# Substitutions in a nanobody against FliS

The target is the flagellar protein FliS from Alphaproteobacteria.

Target sequence: MFSDLLKIVVDGGYAVRAYEDCARRARSRIPSEPQNAAALLLISYAAQRFVDAYDDQPLPVDEANDELTRFSSMLGTLDESLASGDPEKELSGLNSVAARIFEAVNA

Starting nanobody, numbered sequentially along the chain: QWQLVESGGGLVQAGGSLRLSCTASGRTLDVLGSGWYRQTAGNEREWVAFITSDGNLFYADSVKGRFTISRDNAKNTVYLQMNSLKPEDTAVYYCARYPKLSEDRDQYRYWGQGTPVTVSS

Structure prediction before any mutation:
């Protein structure tokens, strides 16, 4: 469901530009996938937050490695939750990811 | 550098199964993830599956439910279990490894040499 978004980051070598491309792709899918809009917005926001943090800054290698781990975990959570077809699991996955993004922004 | 050796390819009838292996040797590096790609003549490599270092799994839609990626860290090996094979799965399969970035190294992805898979009808 969201594997193409992870592919963008991986194939782009985890660069800040790859996350920007990923965020843009996630937003571009919303008009044709309204049922996934909440997840796509969360994905776009998480990627864009990283872009904004490092757009004009050196990206330390440890932070690049850590961000891929965090981002892929979030995508995995959303992919599993939304594929379940269970509204409670979908809501739980969305809220869990939103809370994780909030904690990262306010840390 | 890494040397990646794929194995397990071959000829199989439609509906059959194969298990591909990709073993890394030489200077082994910690990875952020590993994956499988495939390529048919005249086309770009298509990604098939990806496994992250923390165990998240991702699949192309065309193989989801039929293929399973897994790994054995003790053997430095990544597997692709391919079930319910179709003629359109015929390709050369490449493994890829994505080592953790370091200040000394620009190479973010390493390829194997490929293992051919043919699925006959």
């Amino acid at each position: 469901m969201f594997s193409d978004l992870l592919k963008i980051v991986v194939d782009g070598g985890y660069a800040v530009r790859a996350y920007e491309d990923c965020a843009r792709r996630a937003r571009s899918r919303i008009p044709s996938e309204p049922q996934n809009a909440a997840a796509l917005l969360l994905i776009s926001y998480a990627a864009q937050r990283f872009v904004d943090a490092y757009d004009d800054q050196p990206l330390p290698v440890d932070e690049a490695n850590d961000e891929l781990t965090r981002f892929s975990s979030m995508l995995g959570t959303l992919d599993e939750s939304l594929a379940s077809g269970d509204p409670e699991k979908e809501l739980s996955g969305l809220n869990s990811v939103a809370a994780r993004i909030f904690e990262a922004v306010n840390a | 550098q890494w040397q990646l050796v794929e194995s397990g390819g071959g000829l199989v009838q439609a509906g059959g199964s194969l298990r591909l292996s990709c073993t890394a040797s030489g200077r082994t590096l910690d990875v952020l993830g590993s994956g499988w790609y495939r390529q048919t003549a005249g086309n770009e490599r298509e990604w098939v599956a990806f496994i992250t270092s923390d165990g998240n799994l991702f699949y192309a839609d065309s193989v989801k439910g039929r293929f399973t990626i897994s790994r054995d860290n003790a053997k430095n090996t990544v597997y692709l279990q391919m079930n319910s094979l179709k003629p359109e799965d015929t390709a050369v399969y490449y493994c890829a490894r994505y080592p953790k970035l370091s200040e000394d190294r620009d190479q973010y992805r390493y390829w194997g040499q490929g293992t051919p898979v043919t699925v006959s009808s």

All structures and binding effects here are computed, so experiments might show something different.

## Lysine 100 to asparagine, serine 102 to tyrosine

In the binder's CDR3 loop, Lys100 grazes target Asn65 and Ser102 grazes target Val61. Can such light contacts accommodate asparagine and tyrosine?

Result: Predicted binding is much weaker, with no reliable pose. Lost charge or added bulk could be responsible. The parent, meaning the best design so far, changes only when a candidate improves on it.

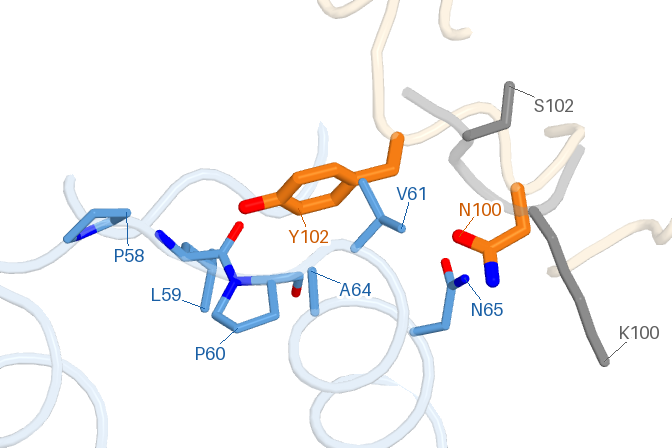
Lysine 100 to asparagine and serine 102 to tyrosine, overlaid on the parent's pose near target Val61 and Asn65, with old side chains gray, new ones orange and target residues blue. Each close-up shows one of several predicted models, with close polar atoms joined by dashes; the text follows the consensus of the predictions, so the two can differ.

## Tyrosine 98 to arginine

Tyr98 in CDR3 rests against target Val10 and Tyr14. Can arginine take the ring's place?

Result: The predicted effect is strongly negative, and the binder's placement becomes uncertain. A flexible, charged side chain probably suits these largely nonpolar neighbors poorly.

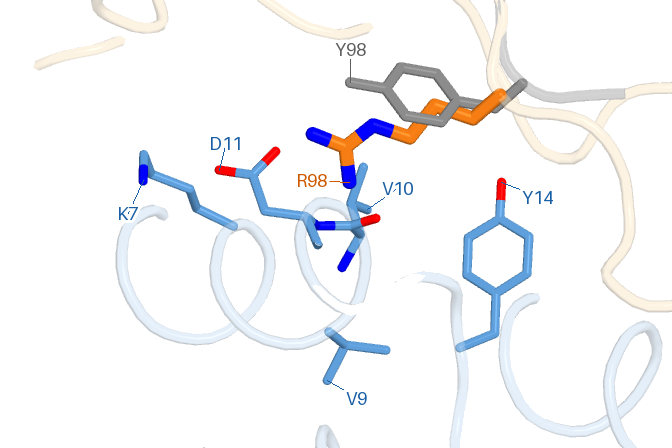
Tyrosine 98 to arginine, overlaid on the parent's pose near target Val10 and Tyr14.

## Leucine 101 to glutamine

CDR3's Leu101 lies against target Tyr14 and Val61, with a backbone hydrogen bond to target Asn65. What happens with similarly sized glutamine?

Result: The substitution is computed to be highly unfavorable, leaving no dependable complex. Glutamine offers the same backbone, so lost hydrophobic packing is the likelier cause.

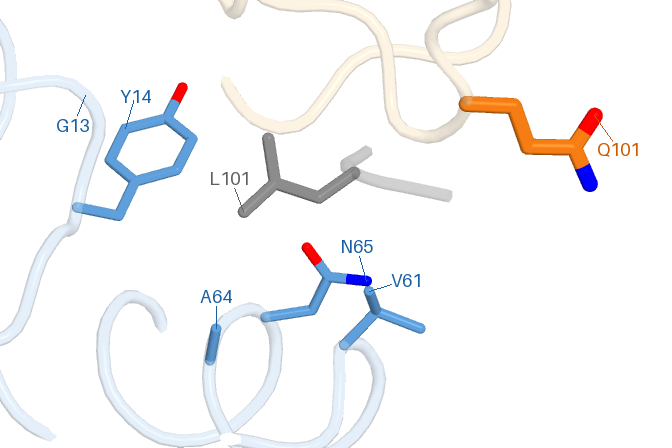
Leucine 101 to glutamine, overlaid on the parent's pose near target Tyr14 and Val61.

## Threonine 52 to glutamine

Thr52 in CDR2 only just reaches target Ser72. What does glutamine's longer reach do?

Result: Predicted binding is far weaker, and no clear pose emerges. The faint original contact does not explain this, though the site may need a compact residue.

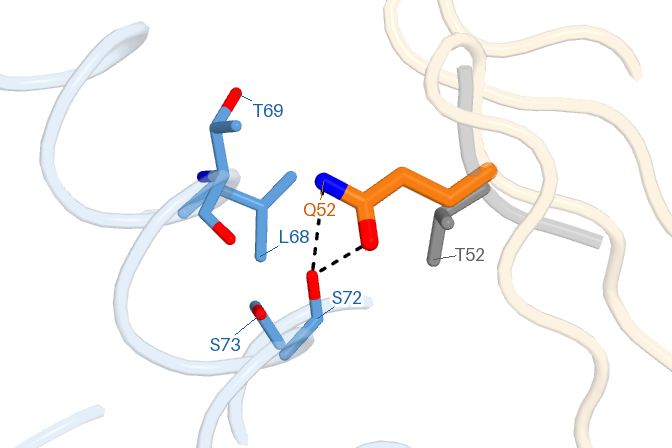
Threonine 52 to glutamine, near target Thr69 and Ser72.

## Leucine 101 to phenylalanine, tyrosine 108 to phenylalanine

Binder Leu101 meets target Tyr14, Val61 and Asn65. Tyr108, also in CDR3, touches target Gly13 and hydrogen-bonds to the backbone of target Asp11. How does phenylalanine fare at both positions?

Result: The predicted effect is negative. Phe101 keeps leucine's contacts and adds target Ala64, while Phe108 lies against Asp11 and Gly13 without the hydrogen bond. The missing hydroxyl is a plausible cause, but neither substitution is tested alone.

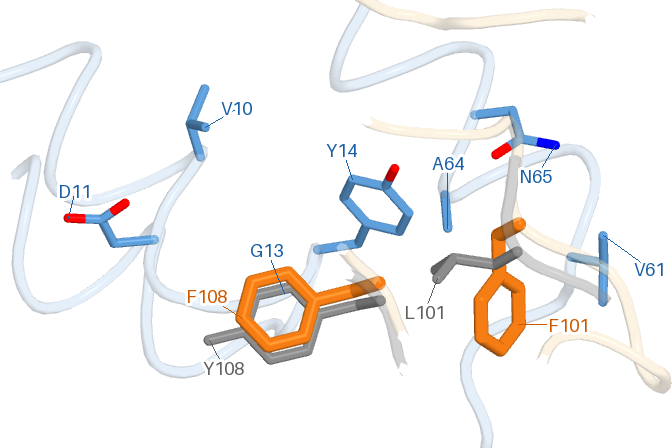
Leucine 101 and tyrosine 108 to phenylalanine, near target Asp11, Tyr14 and Ala64.

## Tyrosine 98 to histidine, leucine 101 to serine

Binder Tyr98 and Leu101 share target Tyr14 and also touch target Val10 and Val61, respectively. Will histidine and serine serve here?

Result: The pair is computed to be very unfavorable, with no trustworthy placement. Smaller, more polar side chains probably cover this surface less well.

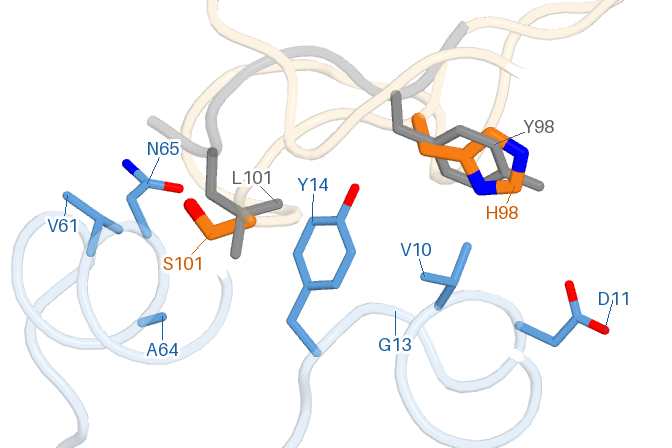
Tyrosine 98 to histidine and leucine 101 to serine, overlaid on the parent's pose near target Tyr14.

## Threonine 52 to tyrosine, tyrosine 59 to arginine

In CDR2, Thr52 brushes target Ser72, and Tyr59 makes a backbone hydrogen bond to target Ser3. What if they become tyrosine and arginine?

Result: Much weaker binding is predicted, and the arrangement is unresolved. Crowding at 52 would fit the glutamine result, although Arg59 may contribute.

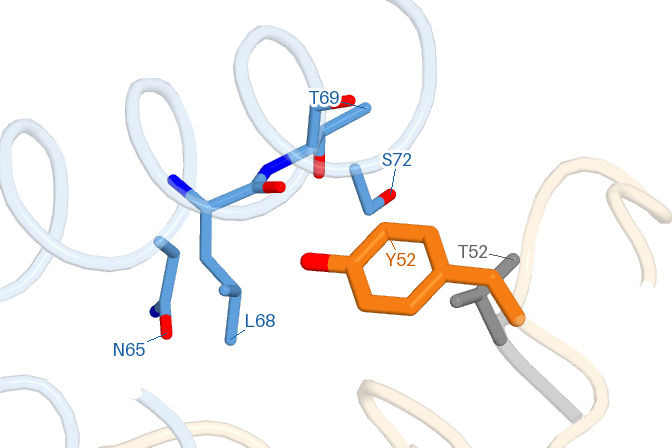
Threonine 52 to tyrosine, near target Leu68 and Ser72.

## Lysine 100 to histidine

Binder Lys100 makes only glancing contact with target Asn65. How does a histidine ring compare?

Result: Predicted binding is weaker, even though His100 sits more fully against Asn65. The contacts do not explain the loss; lysine's charge or flexibility may matter.

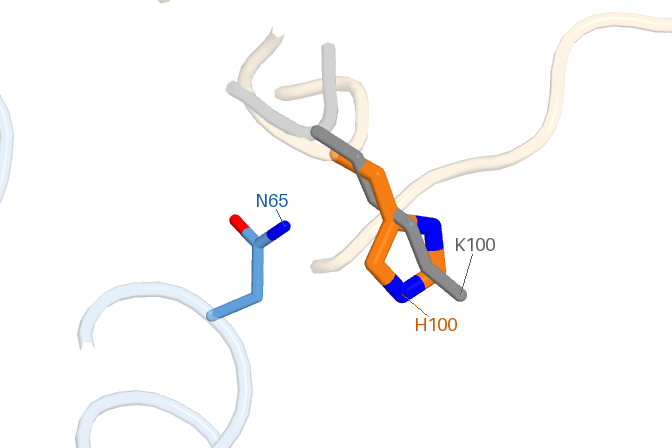
Lysine 100 to histidine, beside target Asn65.

## Phenylalanine 50 to arginine

Phe50 in CDR2 presses against target Leu6 and Val10. What does arginine do here?

Result: The predicted effect is sharply negative, and the model cannot place the binder reliably. Burying a charge against these hydrocarbon side chains is probably costly.

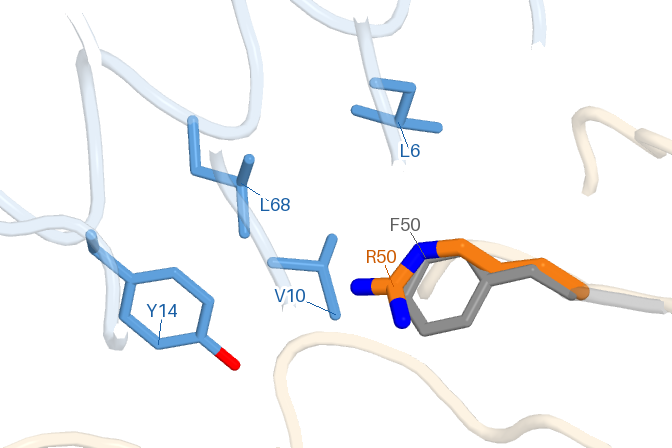
Phenylalanine 50 to arginine, overlaid on the parent's pose near target Leu6 and Val10.

## Glutamine 107 to glutamate

Gln107 in CDR3 has no lasting contact with the target. Does turning its amide into a carboxylate matter?

Result: Predicted binding is stronger, and this candidate becomes the parent. Glu107 makes no stable contact either, so any explanation, such as altered loop shape or overall charge, is tentative.

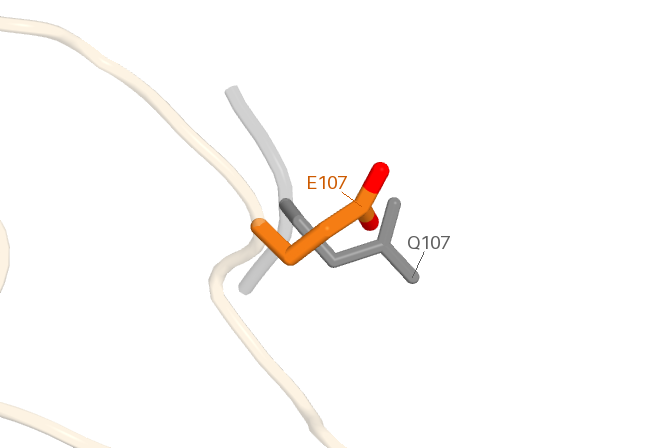
Glutamine 107 to glutamate, with no target residue close enough to draw.

## Leucine 101 to isoleucine, arginine 105 to glycine

In CDR3, Leu101 contacts target Tyr14, Val61 and Asn65, while Arg105 has no regular target partner. How do isoleucine and glycine perform?

Result: Together they are computed to be strongly unfavorable, giving no convincing pose. Isoleucine's branching may fit poorly, or glycine may loosen the loop.

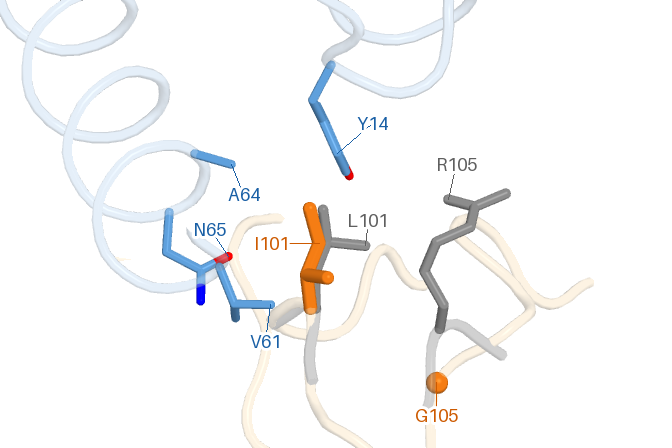
Leucine 101 to isoleucine and arginine 105 to glycine, with target Tyr14 and Val61.

## Serine 102 to tyrosine, tyrosine 108 to glutamate

Binder Ser102 skims target Val61, while binder Tyr108 meets target Gly13 and the Asp11 backbone. What follows from tyrosine at 102 and glutamate at 108?

Result: Predicted binding is far weaker, with the pose in doubt. Glu108 may repel Asp11, but Tyr102 also appears in an earlier unfavorable pair.

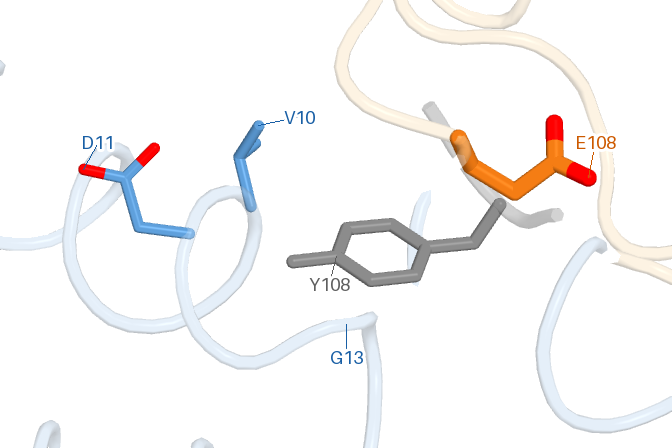
Tyrosine 108 to glutamate, near target Asp11 and Gly13.

## Leucine 101 to glycine, tyrosine 108 to proline

Binder Leu101 covers target Tyr14 and Val61, and binder Tyr108 engages target Asp11 and Gly13. How does the loop respond to glycine and proline?

Result: A large negative effect is predicted, without a settled binding geometry. Lost side-chain contacts and altered backbone flexibility could both contribute.

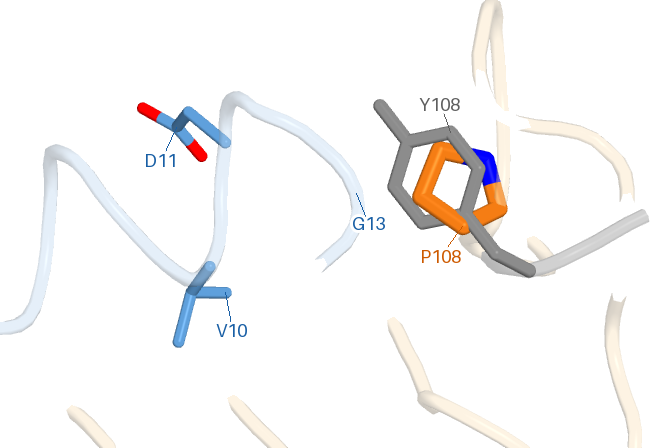
Tyrosine 108 to proline, overlaid on the parent's pose near target Asp11 and Gly13.

## Aspartate 104 to serine

Asp104 in CDR3 makes no persistent target contact. What happens when neutral serine replaces it?

Result: The predicted effect is negative. Ser104 also lacks a steady partner, so contacts offer no explanation. As at 107, negative charge may help this stretch of the loop.

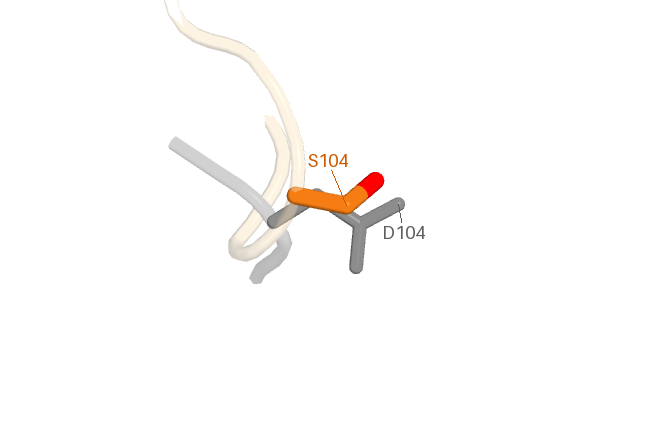
Aspartate 104 to serine, with no target residue close enough to draw.

## Phenylalanine 58 to leucine, glutamate 103 to isoleucine

CDR2's Phe58 nestles among target Ser3, Leu6, Leu75 and Gly76, and CDR3's Glu103 leans on target Val61. Do leucine and isoleucine suit these sites?

Result: Predicted binding is much weaker, and no credible pose results. Leucine may fill the ring's broad site poorly, though losing Glu103 could also matter.

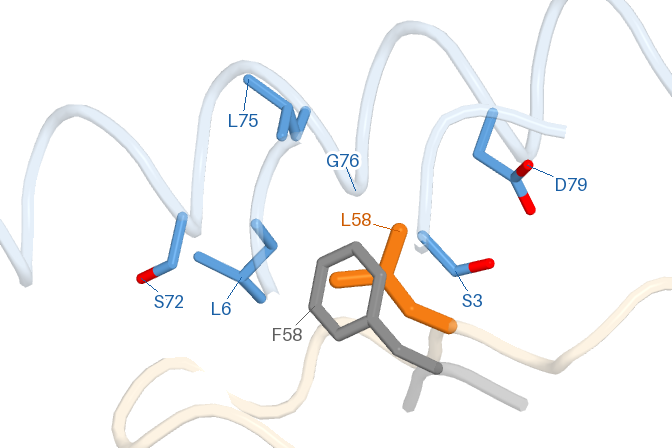
Phenylalanine 58 to leucine, near target Leu6, Leu75 and Gly76.

## Glutamate 103 to aspartate, tyrosine 108 to asparagine

Binder Glu103 touches target Val61, and binder Tyr108 meets target Gly13 and the Asp11 backbone. What do the shorter aspartate and asparagine offer?

Result: This candidate is computed to be highly unfavorable. Asp103 hardly reaches Val61. Asn108 keeps Gly13 but shifts its hydrogen bond to the backbone of target Val10, and binder Tyr98 loses target Tyr14. The shorter residues seem to disturb CDR3's wider fit.

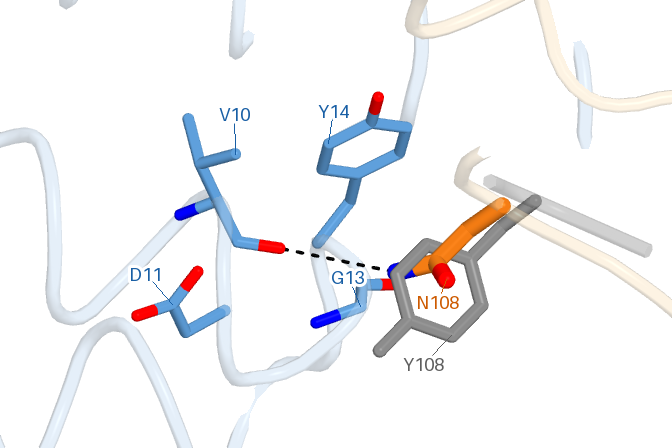
Tyrosine 108 to asparagine, near target Val10, Asp11 and Gly13.

## Leucine 32 to arginine, tyrosine 98 to arginine

Leu32 in CDR1 sits against target Tyr14, Asn65 and Leu68, and binder Tyr98 against target Val10 and Tyr14. What if both become arginine?

Result: The predicted effect is strongly negative, with no well-defined complex. Arg98 is already very unfavorable alone, so Arg32's share is unknown.

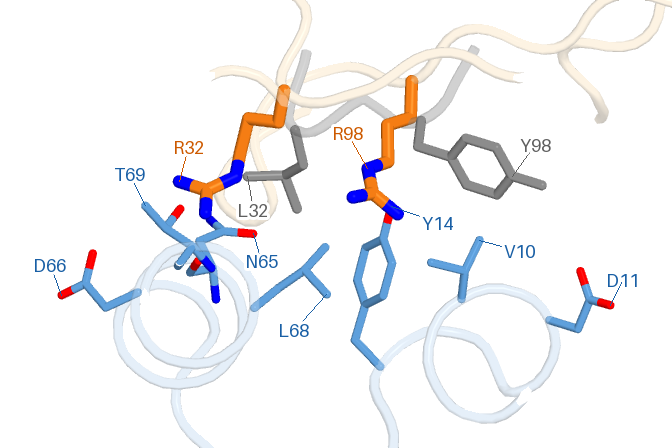
Leucine 32 and tyrosine 98 to arginine, overlaid on the parent's pose near target Tyr14 and Leu68.

## Aspartate 54 to glutamate, serine 102 to threonine

CDR2's Asp54 lightly touches target Ser73, as CDR3's Ser102 does target Val61. What does one extra carbon each, giving glutamate and threonine, do?

Result: The pair is computed to be favorable and joins Glu107 in the parent. Glu54 rests against target Thr69, Thr102 still grazes Val61, and binder Tyr108 gains a backbone hydrogen bond to target Tyr14. Glutamate's reach may help, but the credit cannot be divided.

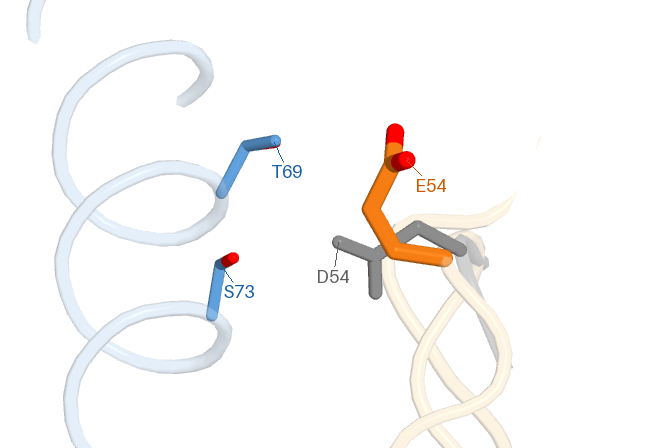
Aspartate 54 to glutamate, near target Thr69 and Ser73.

## Glycine 33 to leucine, threonine 102 to isoleucine

Gly33 in CDR1 has no consistent target contact, and binder Thr102 brushes target Val61. How do hydrophobic leucine and isoleucine fare?

Result: Stronger binding is predicted, and both substitutions are kept. Leu33 meets target Val10, binder Phe50 gains target Lys7, and Ile102 holds no steady contact. Leucine plausibly fills a hydrophobic gap, although Ile102 could act through loop shape.

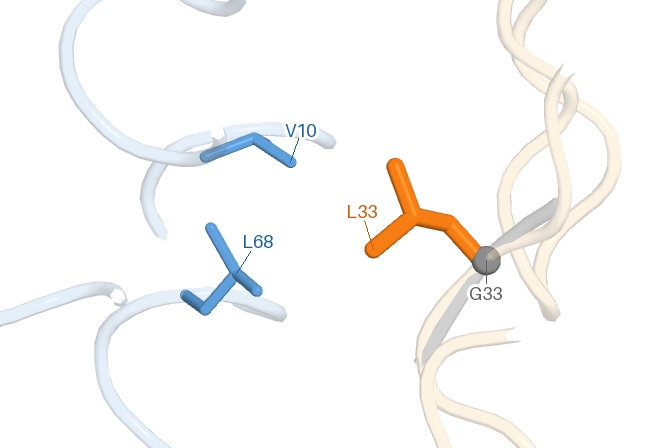
Glycine 33 to leucine, near target Val10 and Leu68.

## The resulting design

The best design carries glycine 33 to leucine, aspartate 54 to glutamate, serine 102 to isoleucine and glutamine 107 to glutamate. Its predicted binding is much stronger than the starting nanobody's, and its interface is modelled with confidence.

Final sequence: QWQLVESGGGLVQAGGSLRLSCTASGRTLDVLLSGWYRQTAGNEREWVAFITSEGNLFYADSVKGRFTISRDNAKNTVYLQMNSLKPEDTAVYYCARYPKLIEDRDEYRYWGQGTPVTVSS

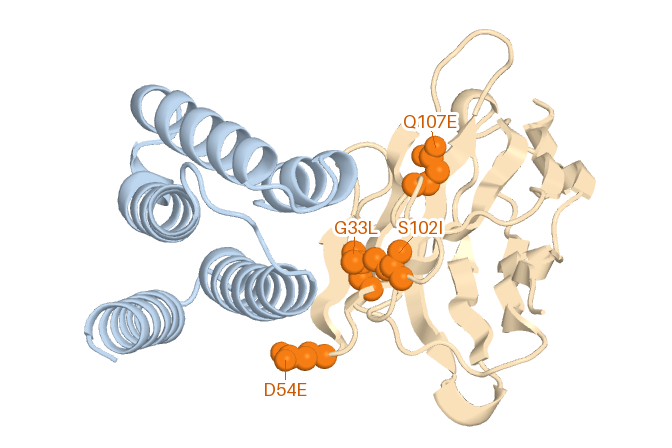
The final complex, with the target pale blue, the binder pale orange and side chains that differ from the start as orange spheres.

## What does FliS want from a binder?

The predictions favor aromatic and aliphatic cover for target Leu6, Val10, Tyr14, Leu68 and Leu75, supplied by binder Leu32, Leu33, Phe50, Phe58 and Tyr98. Framework Trp47 adds packing against target Ser3 and Lys7. Target Asp11 is the polar anchor, taking hydrogen bonds from binder Tyr37 and Tyr108 and a salt bridge from binder Arg109.

Elsewhere on the binder, they favor compact threonine at 52, acidic residues at 104 and 107, and lysine at 100, which ends with a backbone hydrogen bond to target Asn65. Leucine remains preferred at 101, although it is not among the final design's main contacts.

They argue against arginine at binder positions 50 and 98, polar residues at 101 and larger ones at 52. Replacing binder Phe58 or Tyr108 also looks costly, though that evidence comes only from paired substitutions.